# Shaping a minibinder for deoxycytidine triphosphate deaminase

The target is deoxycytidine triphosphate deaminase, a bacterial enzyme of nucleotide metabolism. Its site offers an exposed strand edge, a nonpolar patch and several acidic side chains.

Target sequence: MSILVDHEIRDEVAKGRLIIEPYEDRLIQPNSYDVRLADRFSWHEDSDEEIDPFKPETVTANVVECVQDSIVLNPYEFILGATLEALCLPDDIVGQLTGKSSLARLGVMVHVTAGFIDAGFSHPPAQITLEILNVGNRPVRLHAGMSIGQMVFTRTAPCELPYHKKPGAKYNGQQAAAHSKYYLNKAKV

The 84-residue binder lays a short strand along that edge and rests its second and third helices alongside.

Starting binder: MSVVHLRLRALGESAEEREARRAALRAQVETYSKPDLIITIIHLARQSSGTLVTRAGRRAYRAYLRTLSHDELLAIAKELIDAD

Backbone model:
């Protein structure tokens, strides 16, 4: 099991096994594929009200979902964005999203907790949700279309139950940054 | 409160698409409750106002907006949409 190098990524795309839409060959790096920022974002506006992951009304309260070609990320703000590229991974390739060093040096962290993309994500192809946090002390403007991160692809043995076949797959086939669906995991009744 | 959906300037938007978007958003906000208008106003204003960079600044502005009437909030939202 190994990280796909430049020509392996290109070959998997050419075979139609790995789908990257839109695809641009120039975005291939030695061991990764550069991904860009979409124009879709979501977050919770400031509130003193508690979010309880098991209470859907608290999860959706004060949520803004927007389309805009740039967004200012103020200090300590957390937002959801999406890759411009929609992906479909075969059952024997996993993805890992990592940020870019040049953005991190401006205090912008991409991928806060969940950068691991299961084999079989997604049918139909779907954009990857980005967790974006400004840990710096100055506002930063992000532009749709900018290079925002890089995907590392790793070949694995074929899984028995790929993502698109999992019962309760919450984000299969979704578009853009979606608000959390944690409340679907288990209702406490 | 519901999720607030704002279609602002999209990537690759033409001048004609921008004008249609602005008109659609002006119509959309006429249906908003006061809480949703306040969220919209803060979102639009924070993109350009230095006093809204901090959480404390946004909290103070939200408290002020809560004192306004629905008509006053709607006028502010439309002004910000027109300036976008």
């Amino acid at each position: 099991m190994s990280i796909l190098v430049d020509h392996e990524i290109r070959d998997e795309v050419a075979k139609g096994r790995l789908i990257i839409e839109p695809y641009e060959d120039r975005l291939i790096q030695p061991n990764s594929y550069d991904v860009r920022l979409a124009d879709r974002f979501s977050w919770h506006e400031d509130s003193d009200e508690e979010i309880d992951p098991f209470k859907p009304e608290t999860v959706t309260a004060n949520v803004v979902e927007c389309v805009q070609d740039s967004i200012v990320l103020n200090p300590y703000e957390f937002i959801l964005g999406a890759t411009l590229e929609a992906l479909c991974l075969p059952d024997d390739i996993v993805g890992q999203l990592t940020g870019k060093s040049s953005l991190a040096r401006l205090g912008v962290m991409v991928h806060v907790t969940a950068g691991f993309i299961d084999a079989g994500f997604s049918h139909p192809p779907a954009q990857i949700t980005l967790e974006i946090l400004n840990v710096g002390n100055r506002p930063v403007r992000l532009h749709a279309g900018m290079s925002i991160g890089q995907m590392v692809f790793t070949r694995t043995a074929p899984c028995e139950l790929p993502y698109h076949k999992k019962p309760g797959a919450k984000y299969n086939g979704q578009q853009a940054a979606a608000h959390s669906k944690y409340y679907l995991n288990k209702a406490k009744v | 409160m519901s999720v607030v959906h704002l279609r602002l300037r999209a990537l690759g938007e033409s001048a004609e698409e921008r004008e249609a978007r602005r008109a659609a958003l002006r119509a959309q906000v006429e249906t908003y409750s006061k809480p949703d208008l306040i969220i919209t106003i803060i979102h639009l204003a924070r993109q350009s106002s230095g006093t809204l960079v901090t959480r404390a600044g946004r909290r103070a502005y939200r408290a002020y907006l809560r004192t306004l009437s629905h008509d006053e909030l709607l006028a502010i939202a439309k002004e910000l949409i027109d300036a976008d």

All structures and outcomes here are computed rather than measured, with each effect reflecting how a predicted interface scores. Every mutant carries one or more swaps in the binder and is compared with the reference, the best design so far.

## The strand and its neighboring loops

Q: Binder Leu11, in the loop after the strand, touches the target's Asp39 and Ala144, and its backbone hydrogen-bonds to that aspartate. What does L11M do?

A: It scores about level with the reference and is not kept. Methionine preserves those contacts and reaches the target's Leu84, apparently to little benefit.

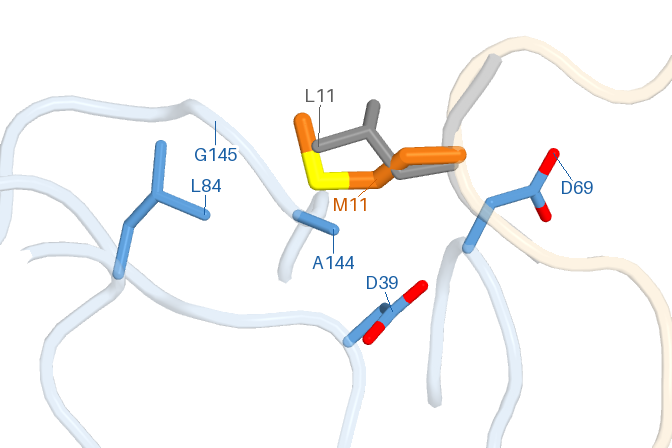
L11M near target Asp39, Leu84 and Ala144, with the old side chain gray, the new one orange and target residues blue. Here and below, any dashes link polar atoms that lie close in one sampled model; a bond that most other predictions lack is treated as absent in the text.

Q: In the binder, Leu6 pairs its backbone with target Glu65 and Val67 and rests on target Val64. Binder loop residue Leu52 grazes target Asn74, while its neighbor Val53 meets target Pro75 and Pro139. How do L6R, L52V and V53A fare together?

A: The mutant scores far below the reference. It cannot be placed reliably on the target, so its contacts are unknown. A long, charged arginine may disrupt the strand's nonpolar packing, but that swap is not isolated.

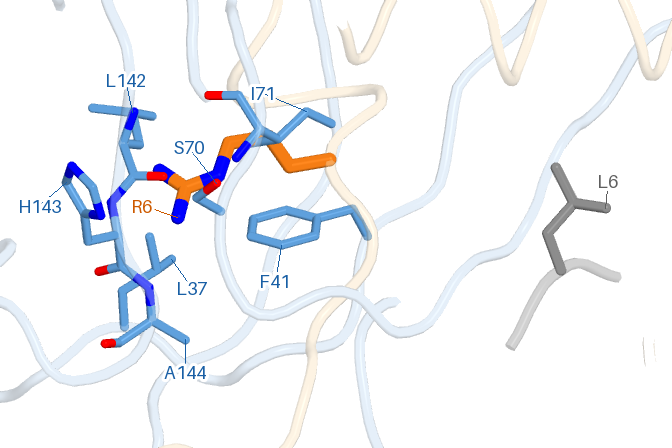
L6R, with the mutant overlaid on the reference pose, near target Phe41, Ile71 and Leu142.

Q: The binder's Met1 touches target Asn62, its Leu11 sits by target Asp39 and Ala144, and its second-helix Arg46 forms salt bridges with target Glu45 and Glu77. What follows from M1I, L11H and R46W?

A: This combination lands far below the reference. Ile1 makes only faint contact, His11 shifts to target Asp69, and Trp46 lies against target Ile71, Val72 and Asn74. Losing the salt bridges is a plausible cost, although the loop's contacts change too.

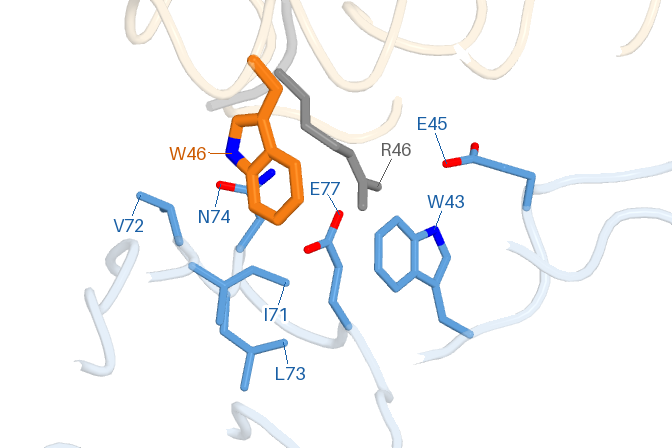
R46W among target Glu45, Ile71, Val72, Asn74 and Glu77.

Q: Just past the strand, binder Arg9 leans on the target's Asp69 and pairs with its backbone. What about R9N?

A: The score is essentially unchanged, and the reference stays. Asn9 keeps those contacts and adds backbone bonds to target Val67 and Gln68. The main chain seems to matter more here than the charge.

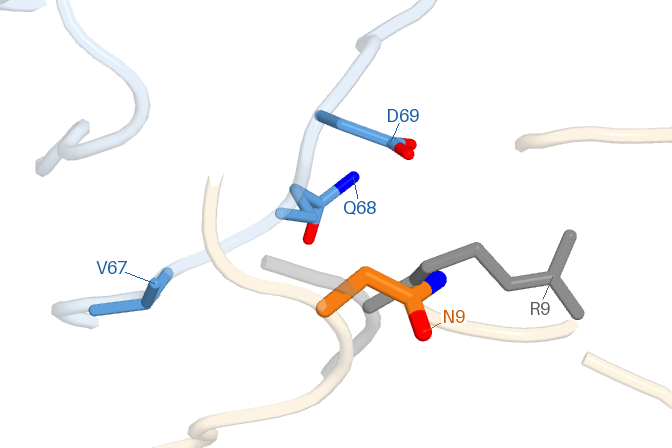
R9N beside target Val67, Gln68 and Asp69.

## The second helix

Q: Binder Ile39 only brushes the target's Asn62 and Val64. How does I39Y compare?

A: It scores below the reference. Tyrosine touches target Glu45 and hydrogen-bonds to target Asn62, while binder Val53 loses target Pro75. The larger ring may nudge the binder out of position, gaining contact locally at a cost elsewhere.

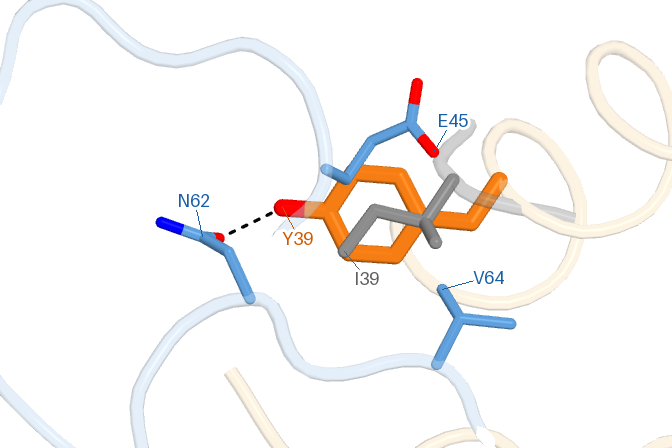
I39Y with target Glu45, Asn62 and Val64.

Q: Binder Gln47 rests on target Ile71, hydrogen-bonds to the backbone of target Val72, and uses its own backbone to bond with target Arg141. What happens with Q47L?

A: The score falls below the reference. Leucine merely skims target Gln68 and Arg141, and those hydrogen bonds disappear. An exposed backbone needs a polar partner, which probably explains why a hydrocarbon of similar size cannot stand in.

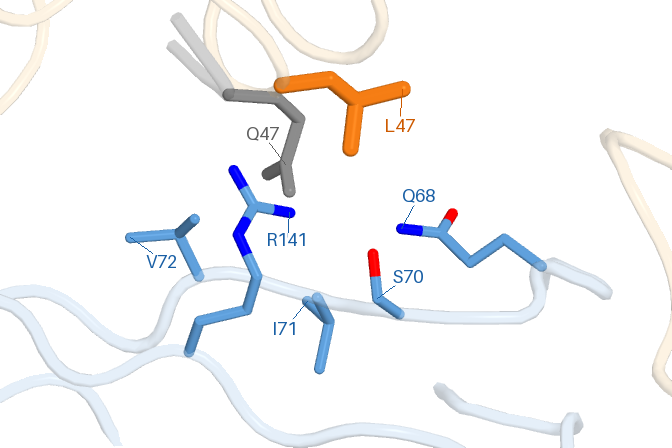
Q47L near target Gln68, Ile71, Val72 and Arg141.

Q: Binder Val4 pairs with target Val63 and Glu65 and touches the valine between them. On the binder's helix, Arg46 bridges to target Glu45 and Glu77, and Gln47 bonds to target Val72. What do V4K, R46H and Q47L do?

A: Together they score far below the reference, with no dependable pose to inspect. Q47L is costly alone; a charge on the strand and a mostly neutral histidine facing the acids may add to the damage.

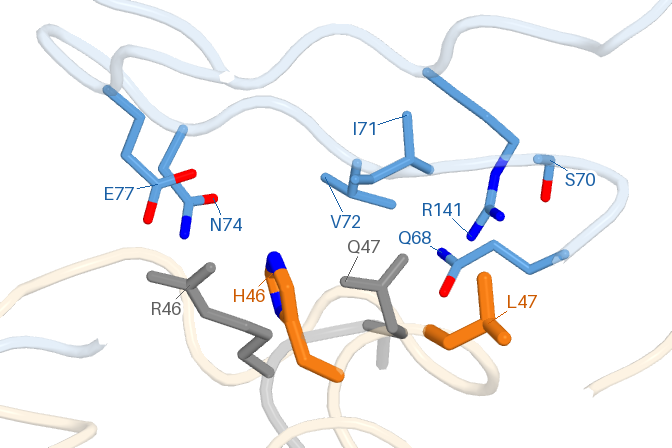
Q47L and R46H with target Ile71, Val72, Glu77 and Arg141.

## The loop after the strand and the helical face

Q: Binder Arg9 meets target Asp69 through packing and backbone pairing. Does R9K change anything?

A: It scores on a par with the reference and is set aside. Lys9 retains both interactions and adds a salt bridge to the same aspartate. Water may compete with that ion pair, leaving little net gain.

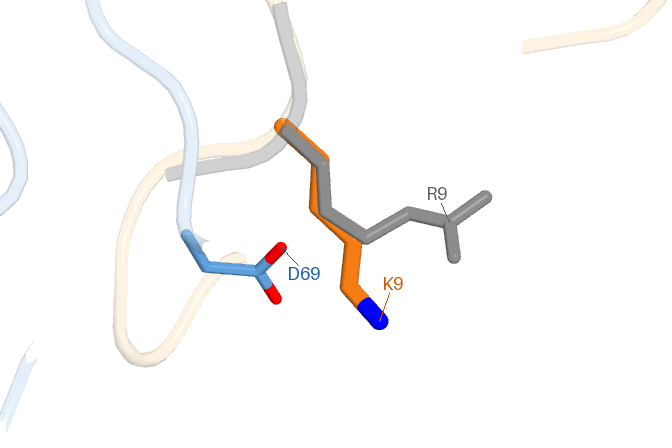
R9K next to target Asp69.

Q: The binder's Arg7 lies on target Val67, its Arg9 pairs with target Asp69, and its Val53 touches target Pro75 and Pro139. Where do R7K, R9P and V53A leave the design?

A: It scores far below the reference. All three new residues make only glancing contact, and binder Leu11 leaves target Asp39. Proline is a reasonable suspect because it restricts the backbone and lacks an amide hydrogen, though this mutant alone cannot establish that.

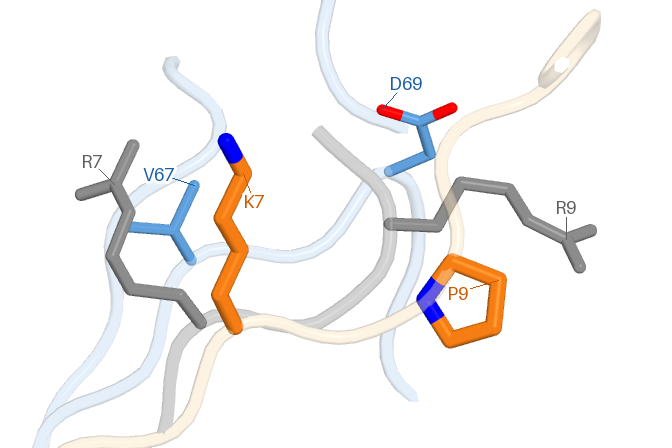
R9P and R7K beside target Val67 and Asp69.

Q: Binder Leu11 holds target Asp39 and Ala144, binder Ile39 skirts target Asn62 and Val64, and binder Val53 meets the two target prolines. What comes of L11P, I39R and V53T?

A: The result is a score far below the reference. Arg39 gains a salt bridge to target Glu45, but Pro11 moves to target Asp69 and Thr53 keeps only target Pro139. Disturbed loops may outweigh the new charge pair.

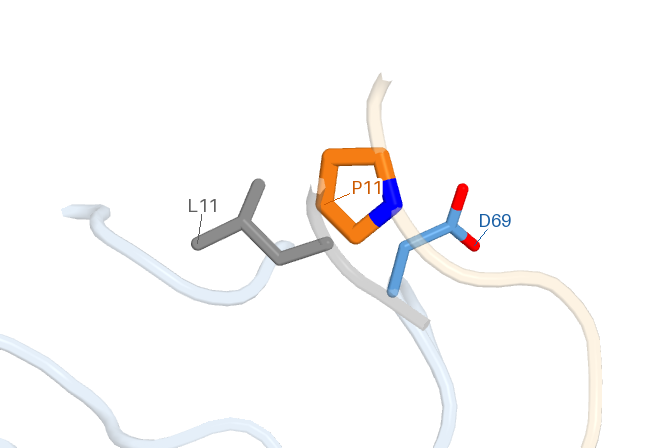
L11P near target Asp69, with the reference binder overlaid on the new pose.

Q: The binder's Ala10 lightly touches target Asp39, Val67 and Asp69, its Ile39 grazes target Asn62 and Val64, and its Arg46 pairs with target Glu45 and Glu77. How about A10V, I39V and R46N?

A: This mutant also scores far below the reference. Val10 stays peripheral, Val39 touches target Glu45, and Asn46 forms no salt bridge. Binder Leu11 loses target Asp39 as well. The missing positive charge may matter, but the swaps cannot be separated.

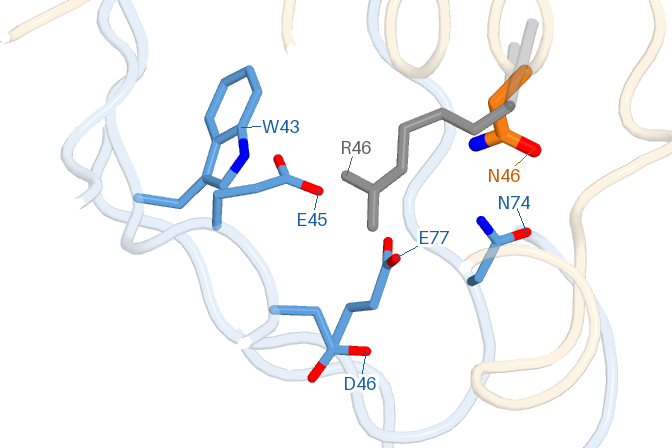
R46N near target Glu45, Asn74 and Glu77.

Q: Binder Leu11 contacts target Asp39 and Ala144, binder Gln47 bonds to target Val72 and Arg141, and binder Arg58, on the third helix, bridges to target Asp46 and Glu77. What is the effect of L11F, Q47H and R58V?

A: The trio scores below the reference. His47 preserves glutamine's hydrogen bonds, whereas Phe11 and Val58 hardly reach the target. The lost loop contacts and salt bridges look like the likelier causes.

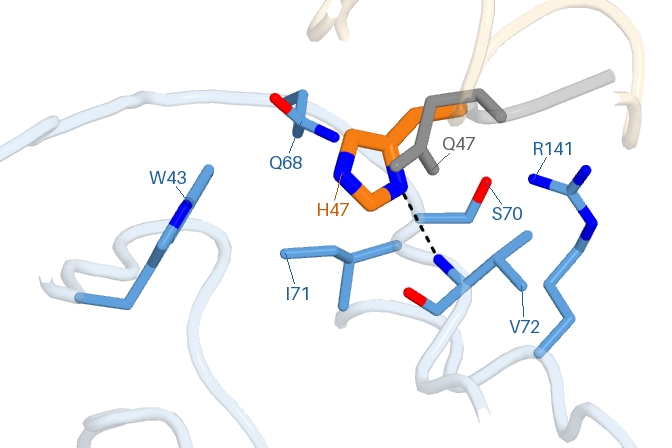
Q47H with target Ile71, Val72 and Arg141.

## The strand edge and the acidic patch

Q: On the binder's strand, His5 touches target Glu65, and Leu6 rests on target Val64 while pairing with the strand edge. Binder Arg46 engages target Glu45 and Glu77. What do H5K, L6I and R46K bring?

A: The mutant scores above the reference and replaces it, so all three swaps carry forward. Lys5 makes little contact, Ile6 keeps the backbone pairing, and Lys46 keeps the bridge to target Glu77. The binder's Ile39 and His43 now settle against target Val64 and Ile71, respectively. Isoleucine's preference for strands may help, but no single swap can be credited.

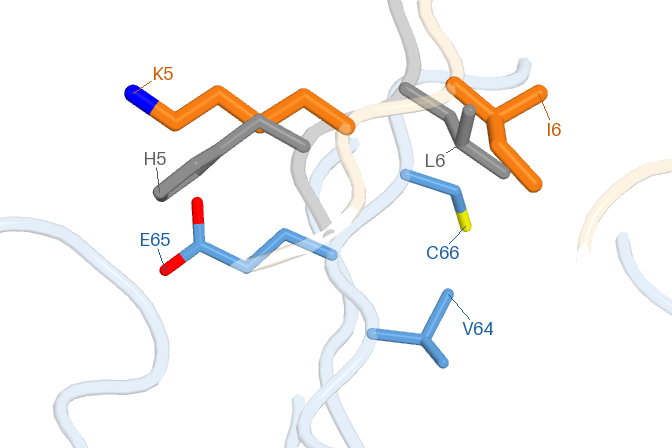
L6I and H5K along target Val64, Glu65 and Cys66.

Q: Binder Arg58 forms salt bridges with target Asp46 and Glu77. How does R58K fare?

A: It comes in below the new reference. Lysine makes both of the same bridges, so the contacts do not explain the drop.

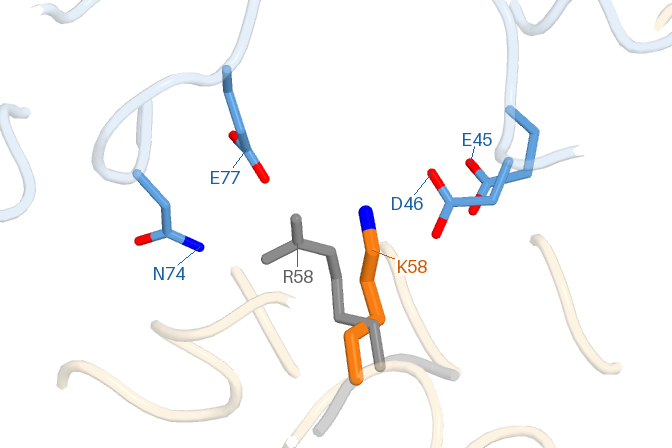
R58K facing target Asp46 and Glu77.

Q: Binder Arg7 lies against target Val67, near target Arg40. What does R7Y do?

A: This swap scores above the reference and is carried forward. Tyr7 covers target Cys66 and Val67 and hydrogen-bonds to target Glu65, while binder Ile6 and Leu8 gain packing on either side. Removing a positive charge near the target's arginine probably eases repulsion, and the ring offers a broad surface to the strand.

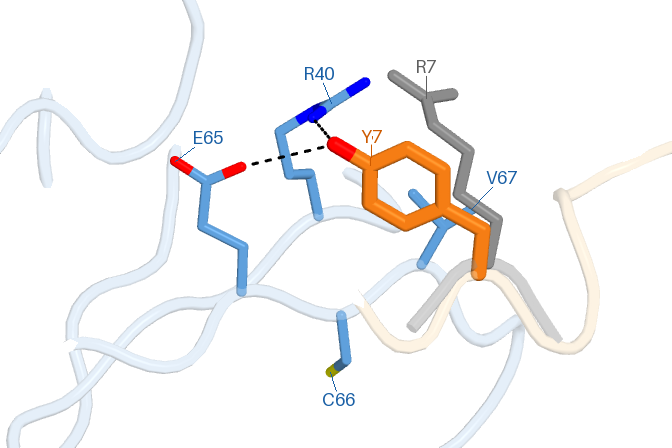
R7Y among target Arg40, Glu65, Cys66 and Val67.

## The flanking loops

Q: Binder Val53 sits against target Pro75 and Pro139. What does V53A do alone?

A: The score barely moves, and valine stays. Alanine touches target Asn74 instead, so the proline contacts appear dispensable. This suggests that other swaps drove the earlier losses involving V53A, although the reference has since changed.

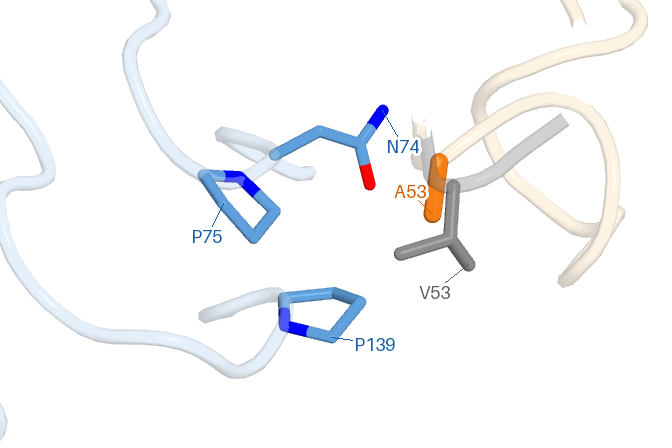
V53A near target Asn74, Pro75 and Pro139.

Q: Binder Arg9 now makes backbone bonds with target Val67, Gln68 and Asp69, plus a salt bridge to that aspartate. What does R9P do alone?

A: It scores far below the reference. Pro9 retains only the backbone bond to target Asp69, and binder Tyr7 loses target Glu65 and Cys66. Since neutral asparagine is tolerated in the starting design, proline's constrained backbone is a likelier cause than the lost charge.

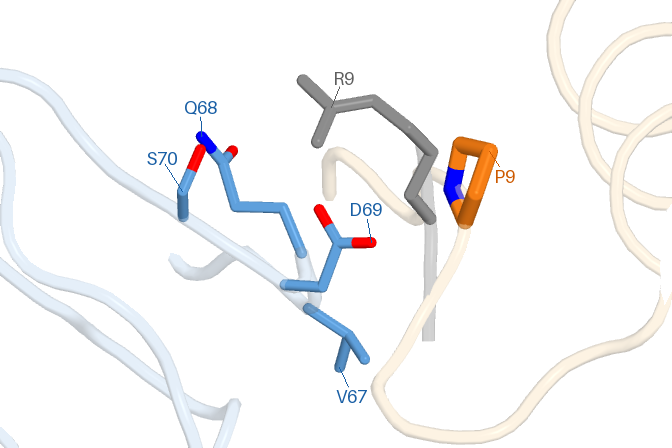
R9P beside target Val67, Gln68, Asp69 and Ser70.

## The whole interface

The best design carries H5K, L6I, R7Y and R46K. It scores far above the start, and its interface is predicted with confidence.

Final binder: MSVVKIYLRALGESAEEREARRAALRAQVETYSKPDLIITIIHLAKQSSGTLVTRAGRRAYRAYLRTLSHDELLAIAKELIDAD

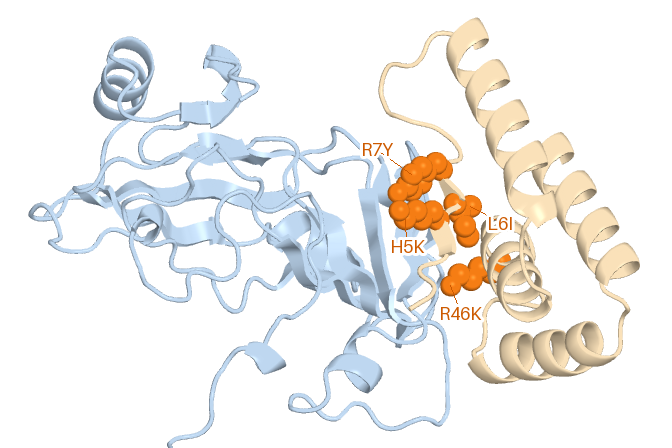
The final complex, with the target pale blue, the binder pale orange and side chains that differ from the start as orange spheres.

The predictions favor a binder whose positions 4 through 9 pair with the backbone of the target's Val63 to Asp69. Nonpolar residues suit binder positions 4 and 6, and tyrosine is preferred to arginine at 7, near target Arg40. Binder position 9 accepts arginine, lysine or asparagine, while leucine or methionine at 11 keeps the loop against target Asp39.

On the second helix, binder His43 sits against target Trp43 and Ile71, and position 47 appears to need a side chain that can hydrogen-bond to the backbone of target Val72. The target's acidic Glu45, Asp46, Asp48 and Glu77 are met by positive residues at binder positions 46, 55, 58, 59 and 62. Lysine serves at 46, arginine is favored at 58, and the other three are untested. Binder position 53 takes valine or alanine.

In the binder, the predictions argue against proline at 9, tyrosine at 39 and leucine at 47. With less certainty, because the evidence comes from combined swaps, they also discourage charging positions 4 or 6, placing a ring at 11, or removing the positive charge at 46.